Designing a nanobody against a Bilophila RelE/ParE family toxin

The surface that this nanobody covers is a patchwork of helix, strand and loop, where leucines, prolines and a tryptophan lie among positively charged side chains. It belongs to the target, a RelE/ParE family toxin from a type II toxin-antitoxin system of Bilophila.

Target sequence: MSADQYYKVNWLRLALRDMREIATYIAQDSPKAGKAVVERIWQEGQRLCSLADRGRPGRVPGTRELVLDGLPYFLAYRVKGRTVQILRVIHTSRQWPLQ

Starting nanobody (VHH) sequence: QVQLQESGGGLVQAGGSLRLSCAGSGRTAGIFLRAWFRQAPGKEREFVSSITIDDGGTVYRDSVKGRFTIARDNAANAVYLQMNSLKPEDTAVYYCAAYNLYDGRYYWGQGTQVTVSS

All structures and binding changes described here are computed, not measured. Residues are numbered sequentially along each chain, with no antibody numbering scheme.

At the start, the binder uses all three of its binding loops. In CDR1, Phe32 rests against target Thr63, Arg78 and Leu87, while Leu33 meets target Pro61, as do the binder's framework Phe47 and CDR2 Val59. Also in CDR2, Asp54 forms salt bridges with target Arg78 and Lys80. CDR3 reaches target Leu14, Val60, Leu87, Arg88 and the loop from Trp96 to Leu98. Each round alters the best design so far and is compared with it.

1. What happens when the binder's phenylalanine 32 changes to lysine, tyrosine 99 to valine and leucine 101 to glutamate? Predicted binding is far weaker, and the starting design stays. The model cannot place this variant reliably, so only the old contacts offer clues. Binder Phe32 and Leu101 both lie against target Leu87, and binder Tyr99 covers target Val60, Trp96 and Pro97. Burying charges beside a leucine is probably costly, and valine offers less surface than a ring, but these effects cannot be separated.

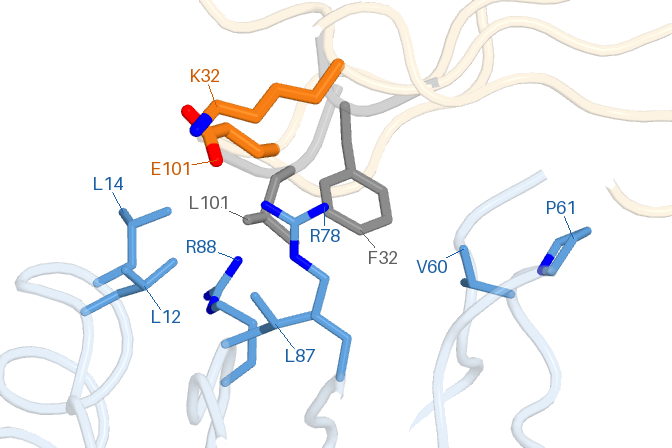
Leucine 101 to glutamate and phenylalanine 32 to lysine are overlaid on the earlier pose, with old side chains in gray, new ones in orange, and target residues including Leu14, Arg78 and Leu87 in blue. The close-ups each come from a single predicted structure, whose polar contacts are dashed; the description keeps to bonds found in a majority of the models.

2. How does the binder fare with leucine 33 changed to phenylalanine and tyrosine 99 to arginine? It underperforms badly in silico, and both substitutions are dropped. In the starting design, Leu33 touches target Pro61 and Tyr99 sits on the nonpolar patch of target Val60, Trp96 and Pro97. The variant has no dependable pose. Plausibly the new ring crowds the proline, or arginine's charge is a poor match for that patch.

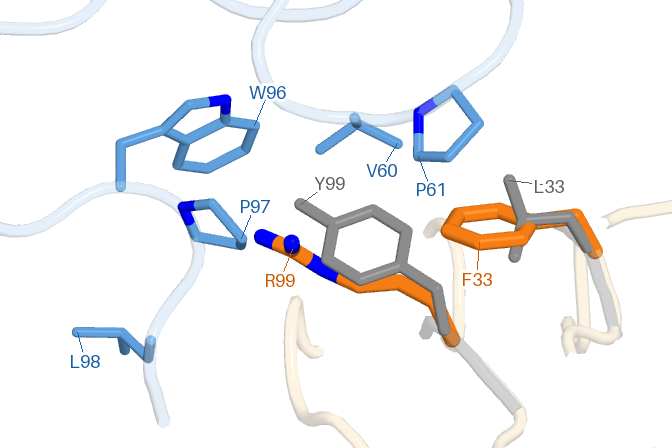
Tyrosine 99 to arginine and leucine 33 to phenylalanine are laid onto the earlier pose beside target Val60, Pro61, Trp96 and Pro97.

3. What follows from changing threonine 52 to isoleucine and isoleucine 53 to methionine in CDR2, with glycine 104 to leucine in CDR3? The calculation favors this variant, which becomes the best design so far. Binder Leu104 keeps the glycine's backbone hydrogen bond to target Leu98 and adds packing against target Arg88, Ile90, Arg94 and Trp96. Binder Ile52 settles against target Arg78, which threonine only grazes. Arginine has a hydrocarbon stem below its charged tip, so it can accept such nonpolar neighbors. Position 53 has no lasting contact in either form, and binder Val59 leaves target Pro61. The added packing may explain the gain, though no single substitution can claim it.

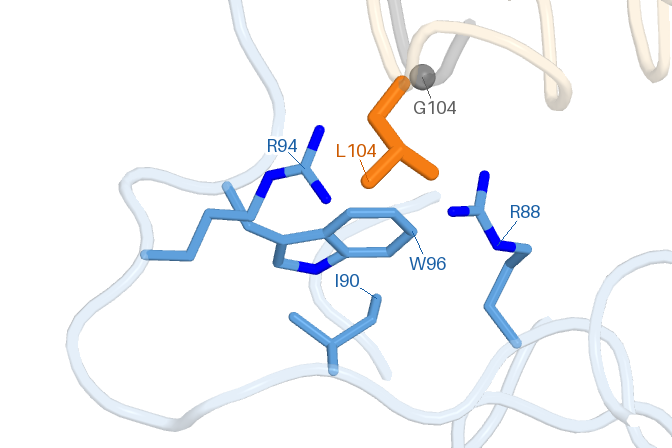
Glycine 104 to leucine is shown with target Arg88, Ile90, Arg94 and Trp96.

4. What if aspartate 54 changes to glutamate, leucine 104 back to glycine and tyrosine 106 to phenylalanine? Predicted binding is about the same, so the round 3 design stays. Binder Glu54 keeps the salt bridges to target Arg78 and Lys80 and also leans on the lysine. Binder Phe106, like the tyrosine, rests on target Pro97 and makes a backbone hydrogen bond with target Leu98. Gly104 retains its own backbone bond but gives up the leucine's packing. Either that packing matters less than it appears to, or the other substitutions offset its loss.

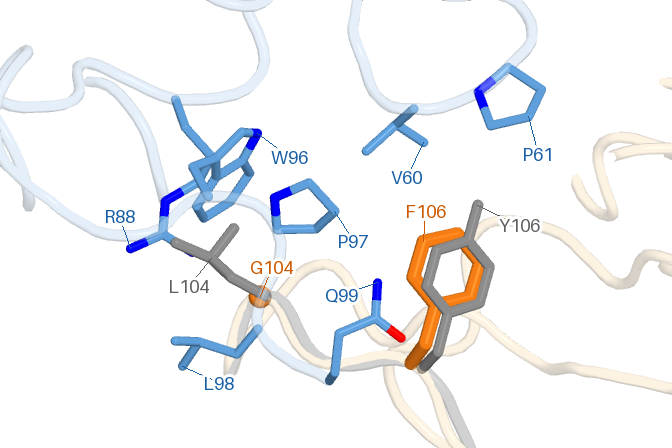
Leucine 104 to glycine and tyrosine 106 to phenylalanine appear with target Arg88, Trp96, Pro97 and Leu98.

5. How does the model respond to leucine 33 to methionine, leucine 101 to valine and tyrosine 106 to tryptophan? It finds the variant far less likely to bind, and nothing is kept. Beforehand, binder Leu33 meets target Pro61, binder Leu101 fits against target Leu14, Leu87 and Arg88, and binder Tyr106 lies on target Pro97. No trustworthy arrangement emerges afterward. Since the replacements are all largely nonpolar, size and shape are the likelier problem: valine is shorter, tryptophan bulkier and methionine more flexible.

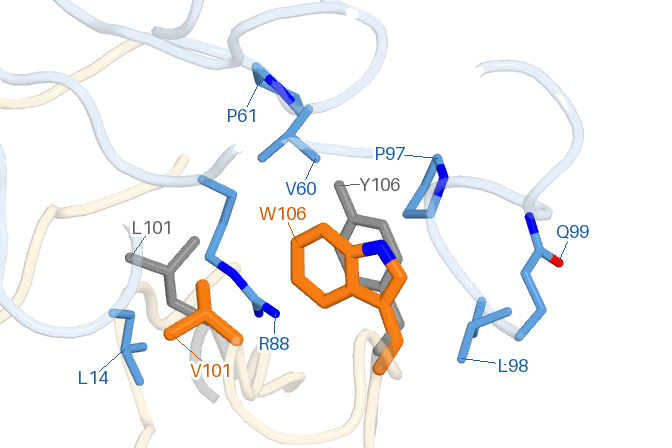
Tyrosine 106 to tryptophan and leucine 101 to valine are drawn with target Leu14, Arg88, Pro97 and Leu98.

6. What comes of changing arginine 34 to methionine, tyrosine 99 to phenylalanine and tyrosine 102 to leucine? Predicted binding is stronger, and all three substitutions carry forward. In CDR3, Phe99 still covers target Val60 and Pro97, though here it lacks the tyrosine's contact with target Trp96. Binder Leu102 preserves both the packing on target Leu14 and the backbone hydrogen bond to target Arg88. Position 34 in CDR1 makes no stable contact before or after. Elsewhere, binder Ser50 and Val59 come against target Pro61. A subtle reseating of the binder may help, but the contacts at the substituted positions do not explain the gain.

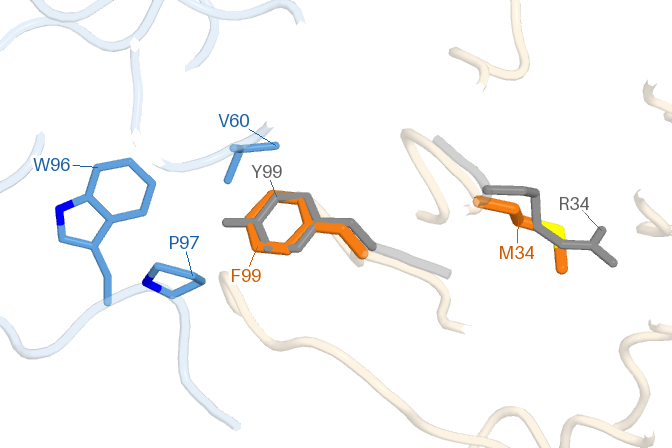
Tyrosine 99 to phenylalanine and arginine 34 to methionine are shown with target Val60, Trp96 and Pro97.

7. What is the effect of glycine 57 to serine in CDR2 and aspartate 103 to leucine in CDR3? The variant outperforms the round 6 design in silico and replaces it as the best design so far. Binder Ser57 brushes target Arg78, where glycine has no regular contact. Binder Leu103 loses the aspartate's faint touch on target Arg94 and Leu98, and binder Val59 again slips off target Pro61. These small shifts leave the improvement unexplained.

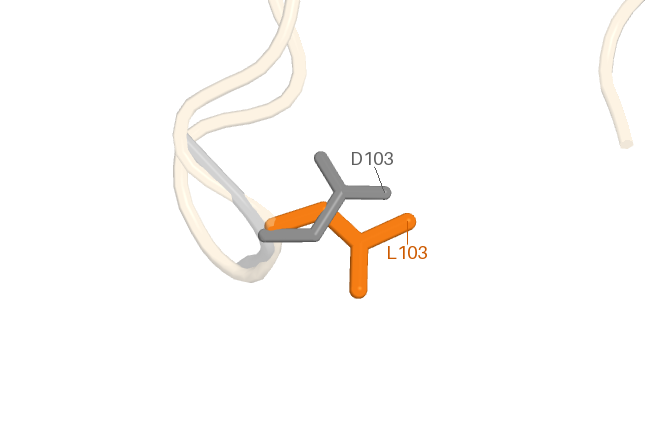
Aspartate 103 to leucine is shown, with no target residue near enough to draw.

8. Where does changing isoleucine 52 to alanine and tyrosine 106 to phenylalanine lead? The pair is strongly disfavored by the calculation and is discarded. Binder Ala52 hardly reaches target Arg78, against which isoleucine packs. Binder Phe32 also loses target Thr63, and binder Leu102 loses target Leu14. Phe106 keeps the tyrosine's contacts and adds target Val60. Because Phe106 also appears in the neutral round 4, the shortened side chain at 52 is the likelier cause, although it is not tested alone.

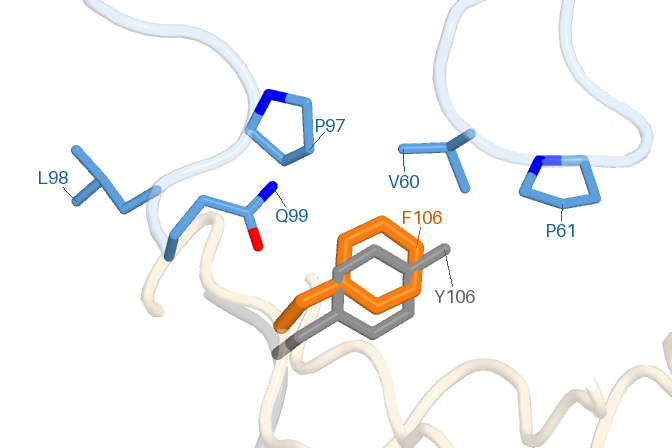
Tyrosine 106 to phenylalanine appears beside target Val60, Pro97 and Leu98.

9. What happens with phenylalanine 32 to methionine and tyrosine 106 to leucine? By the model, this variant is much less likely to bind, so the round 7 design stays. The binder gives up one ring against target Thr63, Arg78 and Leu87 and another against target Pro97, and its new position is uncertain. Flat aromatic faces pack well on arginine and proline, and these nonaromatic replacements may not reproduce that fit.

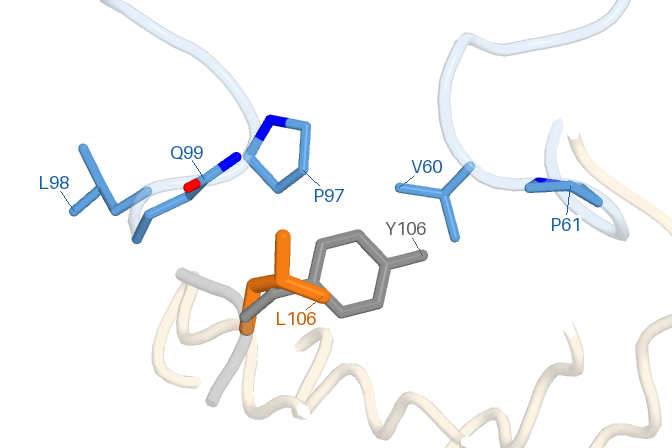
Tyrosine 106 to leucine is drawn with target Val60, Pro61, Pro97 and Leu98.

10. How do leucine 33 to tyrosine, serine 50 to aspartate and phenylalanine 99 to histidine work out together? Predicted binding is much weaker, and none is retained. In the best design so far, binder Leu33 and Ser50 both touch target Pro61, while binder Phe99 lies on target Val60, Trp96 and Pro97. The variant yields no reliable contacts. Each replacement is more polar, which probably suits this water-avoiding surface poorly, and tyrosine also adds bulk.

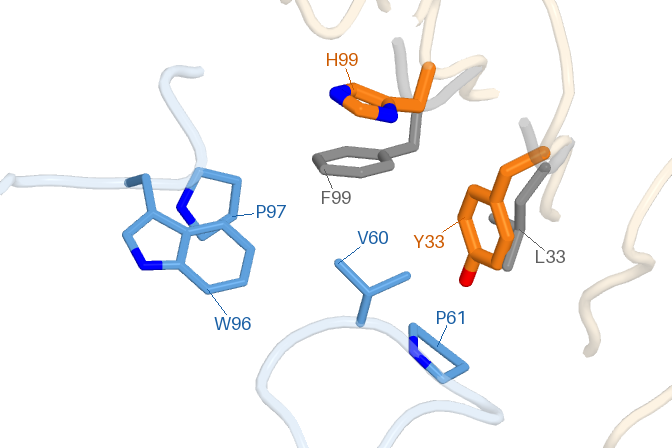
Phenylalanine 99 to histidine and leucine 33 to tyrosine are overlaid on the earlier pose near target Val60, Pro61, Trp96 and Pro97.

11. What if CDR3 takes phenylalanine 99 to isoleucine, leucine 101 to glutamate and tyrosine 106 to threonine? The design underperforms by a wide margin in silico and is set aside. Both binder rings next to target Pro97 are gone, and the model cannot settle on a pose. Glutamate might seem a natural partner for target Arg88, but the leucine it replaces also touches target Leu14 and Leu87. As in round 1, a charge there may cost more than it earns.

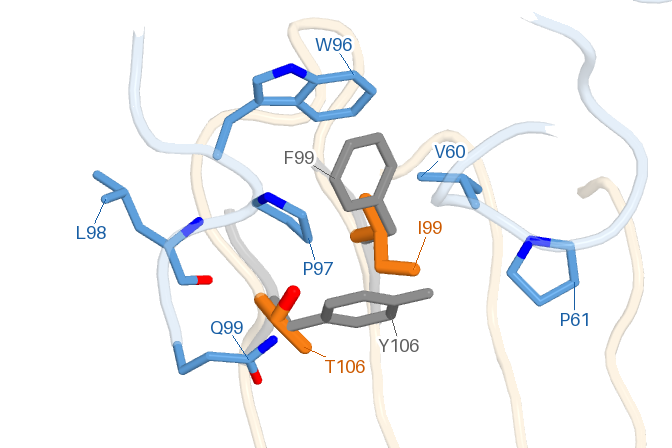
Tyrosine 106 to threonine and phenylalanine 99 to isoleucine are laid onto the earlier pose with target Val60, Trp96, Pro97 and Leu98.

12. What does the calculation make of leucine 33 to glycine, phenylalanine 99 to tryptophan and leucine 103 to valine? It heavily disfavors them, and the best design so far is unchanged. With no credible pose for the variant, any explanation is tentative. Glycine removes the side chain that meets target Pro61, and tryptophan may be too large for the space beside target Val60, Trp96 and Pro97. Binder Leu103 has no steady contact to lose.

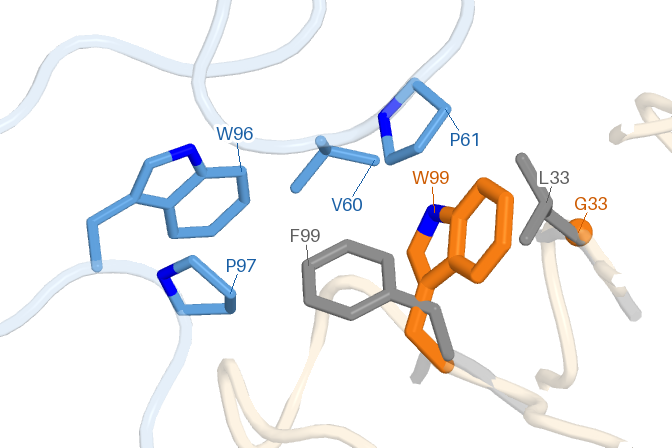
Phenylalanine 99 to tryptophan and leucine 33 to glycine appear with target Val60, Pro61, Trp96 and Pro97.

13. How does the binder do with aspartate 55 to asparagine in CDR2 and arginine 105 to leucine in CDR3? Its predicted binding is far weaker, so neither substitution is adopted. In the best design so far, binder Asp55 forms salt bridges with target Arg78 and Lys80 and packs against the lysine. Asparagine, similar in size but uncharged, only skims them. Binder position 105 touches target Leu98 either way, while framework Trp108 loses its hydrogen bond to target Gln99. The missing charge pairing is the most direct explanation, though the change at 105 may contribute.

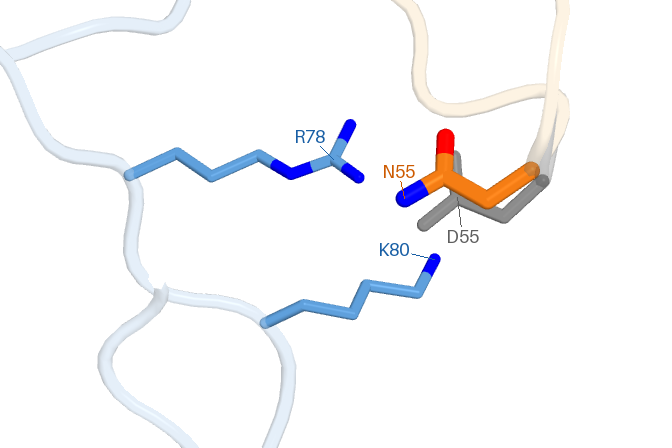
Aspartate 55 to asparagine is shown with target Arg78 and Lys80.

14. What results from leucine 33 to asparagine, leucine 101 to isoleucine and arginine 105 to glutamate? The model rates binding as far less likely, and the variant is dropped. Binder Asn33 trades packing on target Pro61 for a hydrogen bond to its backbone. Binder Ile101 keeps the backbone bond and packing with target Arg88 but loses target Leu14 and Leu87, which suggests that even the position of a side chain's branch matters. Binder Glu105 still lies against target Leu98. Lost nonpolar packing plausibly outweighs the new hydrogen bond, and the charge reversal could also play a part.

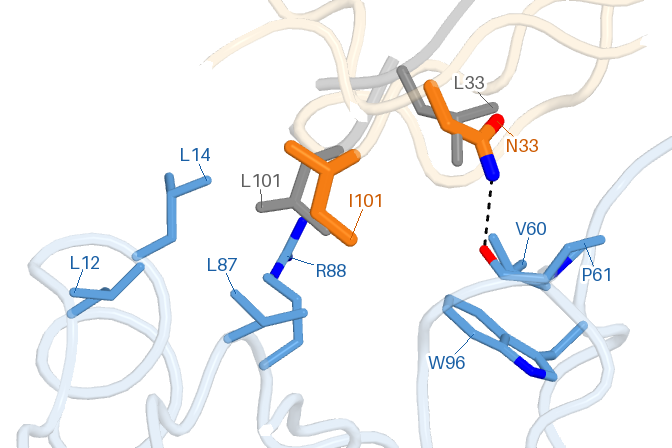
Leucine 101 to isoleucine and leucine 33 to asparagine are drawn with target Leu14, Pro61, Leu87 and Arg88.

15. What about aspartate 54 to tryptophan, leucine 104 to valine and tyrosine 106 to methionine? This combination greatly underperforms in silico and is not kept. Its placement is too uncertain to read new contacts. Tryptophan cannot replace binder Asp54's salt bridge to target Arg78, valine has less reach toward target Arg88, Ile90, Arg94 and Trp96, and methionine removes a ring from target Pro97. Any of these could matter, though round 4 cautions against blaming the loss of Leu104 alone.

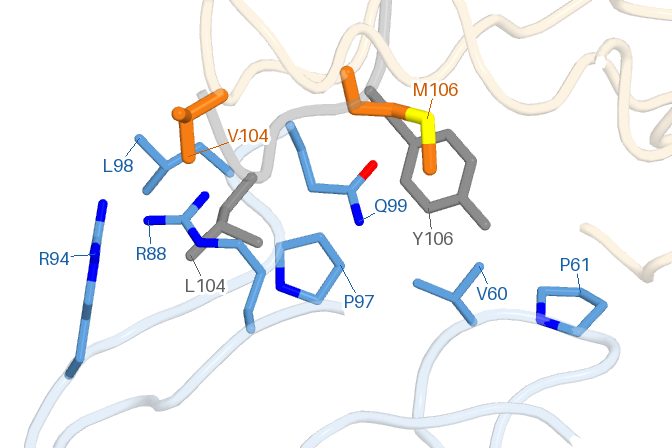
Leucine 104 to valine and tyrosine 106 to methionine are overlaid on the earlier pose beside target Arg88, Arg94, Pro97 and Leu98.

16. What happens when leucine 33 changes to phenylalanine, leucine 102 to alanine and tyrosine 106 to phenylalanine? The calculation strongly disfavors the variant, and the round 7 design stays. The original side chains touch target Pro61, Leu14 and Pro97 respectively, and the model finds no convincing pose after the change. Binder Phe33 may crowd the proline, as suspected in round 2, and Ala102 may fall short of target Leu14. Phe106 is a weaker suspect, since it holds its contacts in rounds 4 and 8.

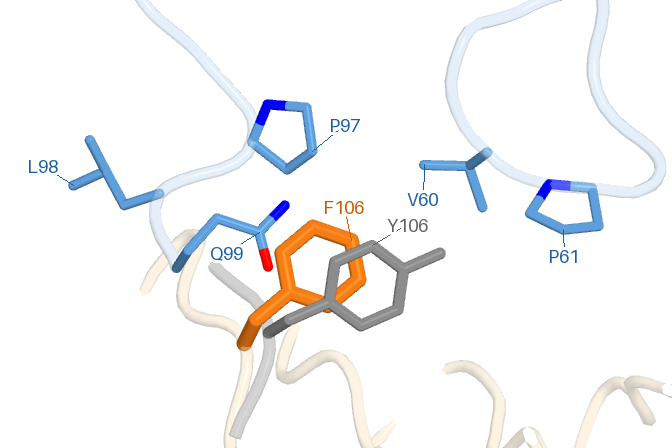
Tyrosine 106 to phenylalanine is laid onto the earlier pose near target Val60, Pro97 and Leu98.

The best design overall comes from round 7. Its predicted binding is far stronger than that of the start, and its interface is modelled with confidence. It carries Ile52, Met53 and Leu104 from round 3, Met34, Phe99 and Leu102 from round 6, and Ser57 and Leu103 from round 7.

Final sequence: QVQLQESGGGLVQAGGSLRLSCAGSGRTAGIFLMAWFRQAPGKEREFVSSIIMDDGSTVYRDSVKGRFTIARDNAANAVYLQMNSLKPEDTAVYYCAAFNLLLLRYYWGQGTQVTVSS

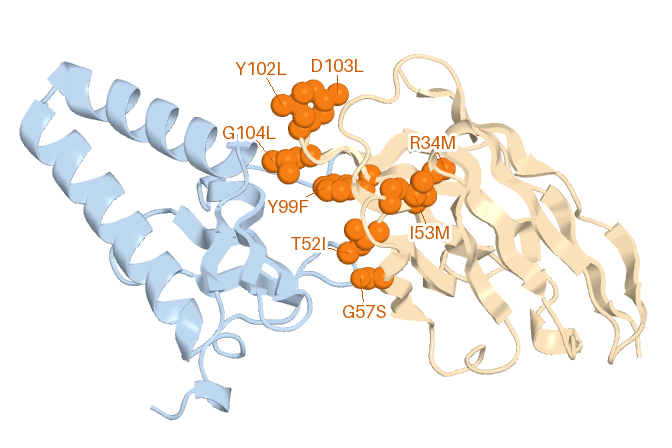
The whole final complex shows the target in pale blue and the binder in pale orange, with side chains that differ from the start as orange spheres.

What does this target want from a binder? Every round combines substitutions, so preferences at single positions are inferences. Around target Val60, Pro61 and Pro97, the predictions favor closely fitted, mostly nonpolar side chains: leucine at binder position 33, supported by Phe47 and Ser50, and phenylalanine or tyrosine at 99 and 106. Against target Leu14, Leu87 and Arg88, they favor leucine at binder position 101, with leucine or tyrosine at 102. Binder Leu104 adds packing but may be dispensable. Backbone hydrogen bonds from CDR3 to target Arg88 and Leu98 persist in every improved design.

At target Arg78 and Lys80, the predictions favor acidic side chains at binder positions 54 and 55, with Phe32 and Ile52 lying along the arginine. Keeping binder Arg105 is also prudent, since both variants that replace it fare poorly. The predictions disfavor combinations that remove those acids, put charged or more polar side chains on the nonpolar patches, strip the rings from 32, 99 or 106, enlarge 99 or 106 to tryptophan, or exchange Leu33 or Leu101 even for a close chemical relative.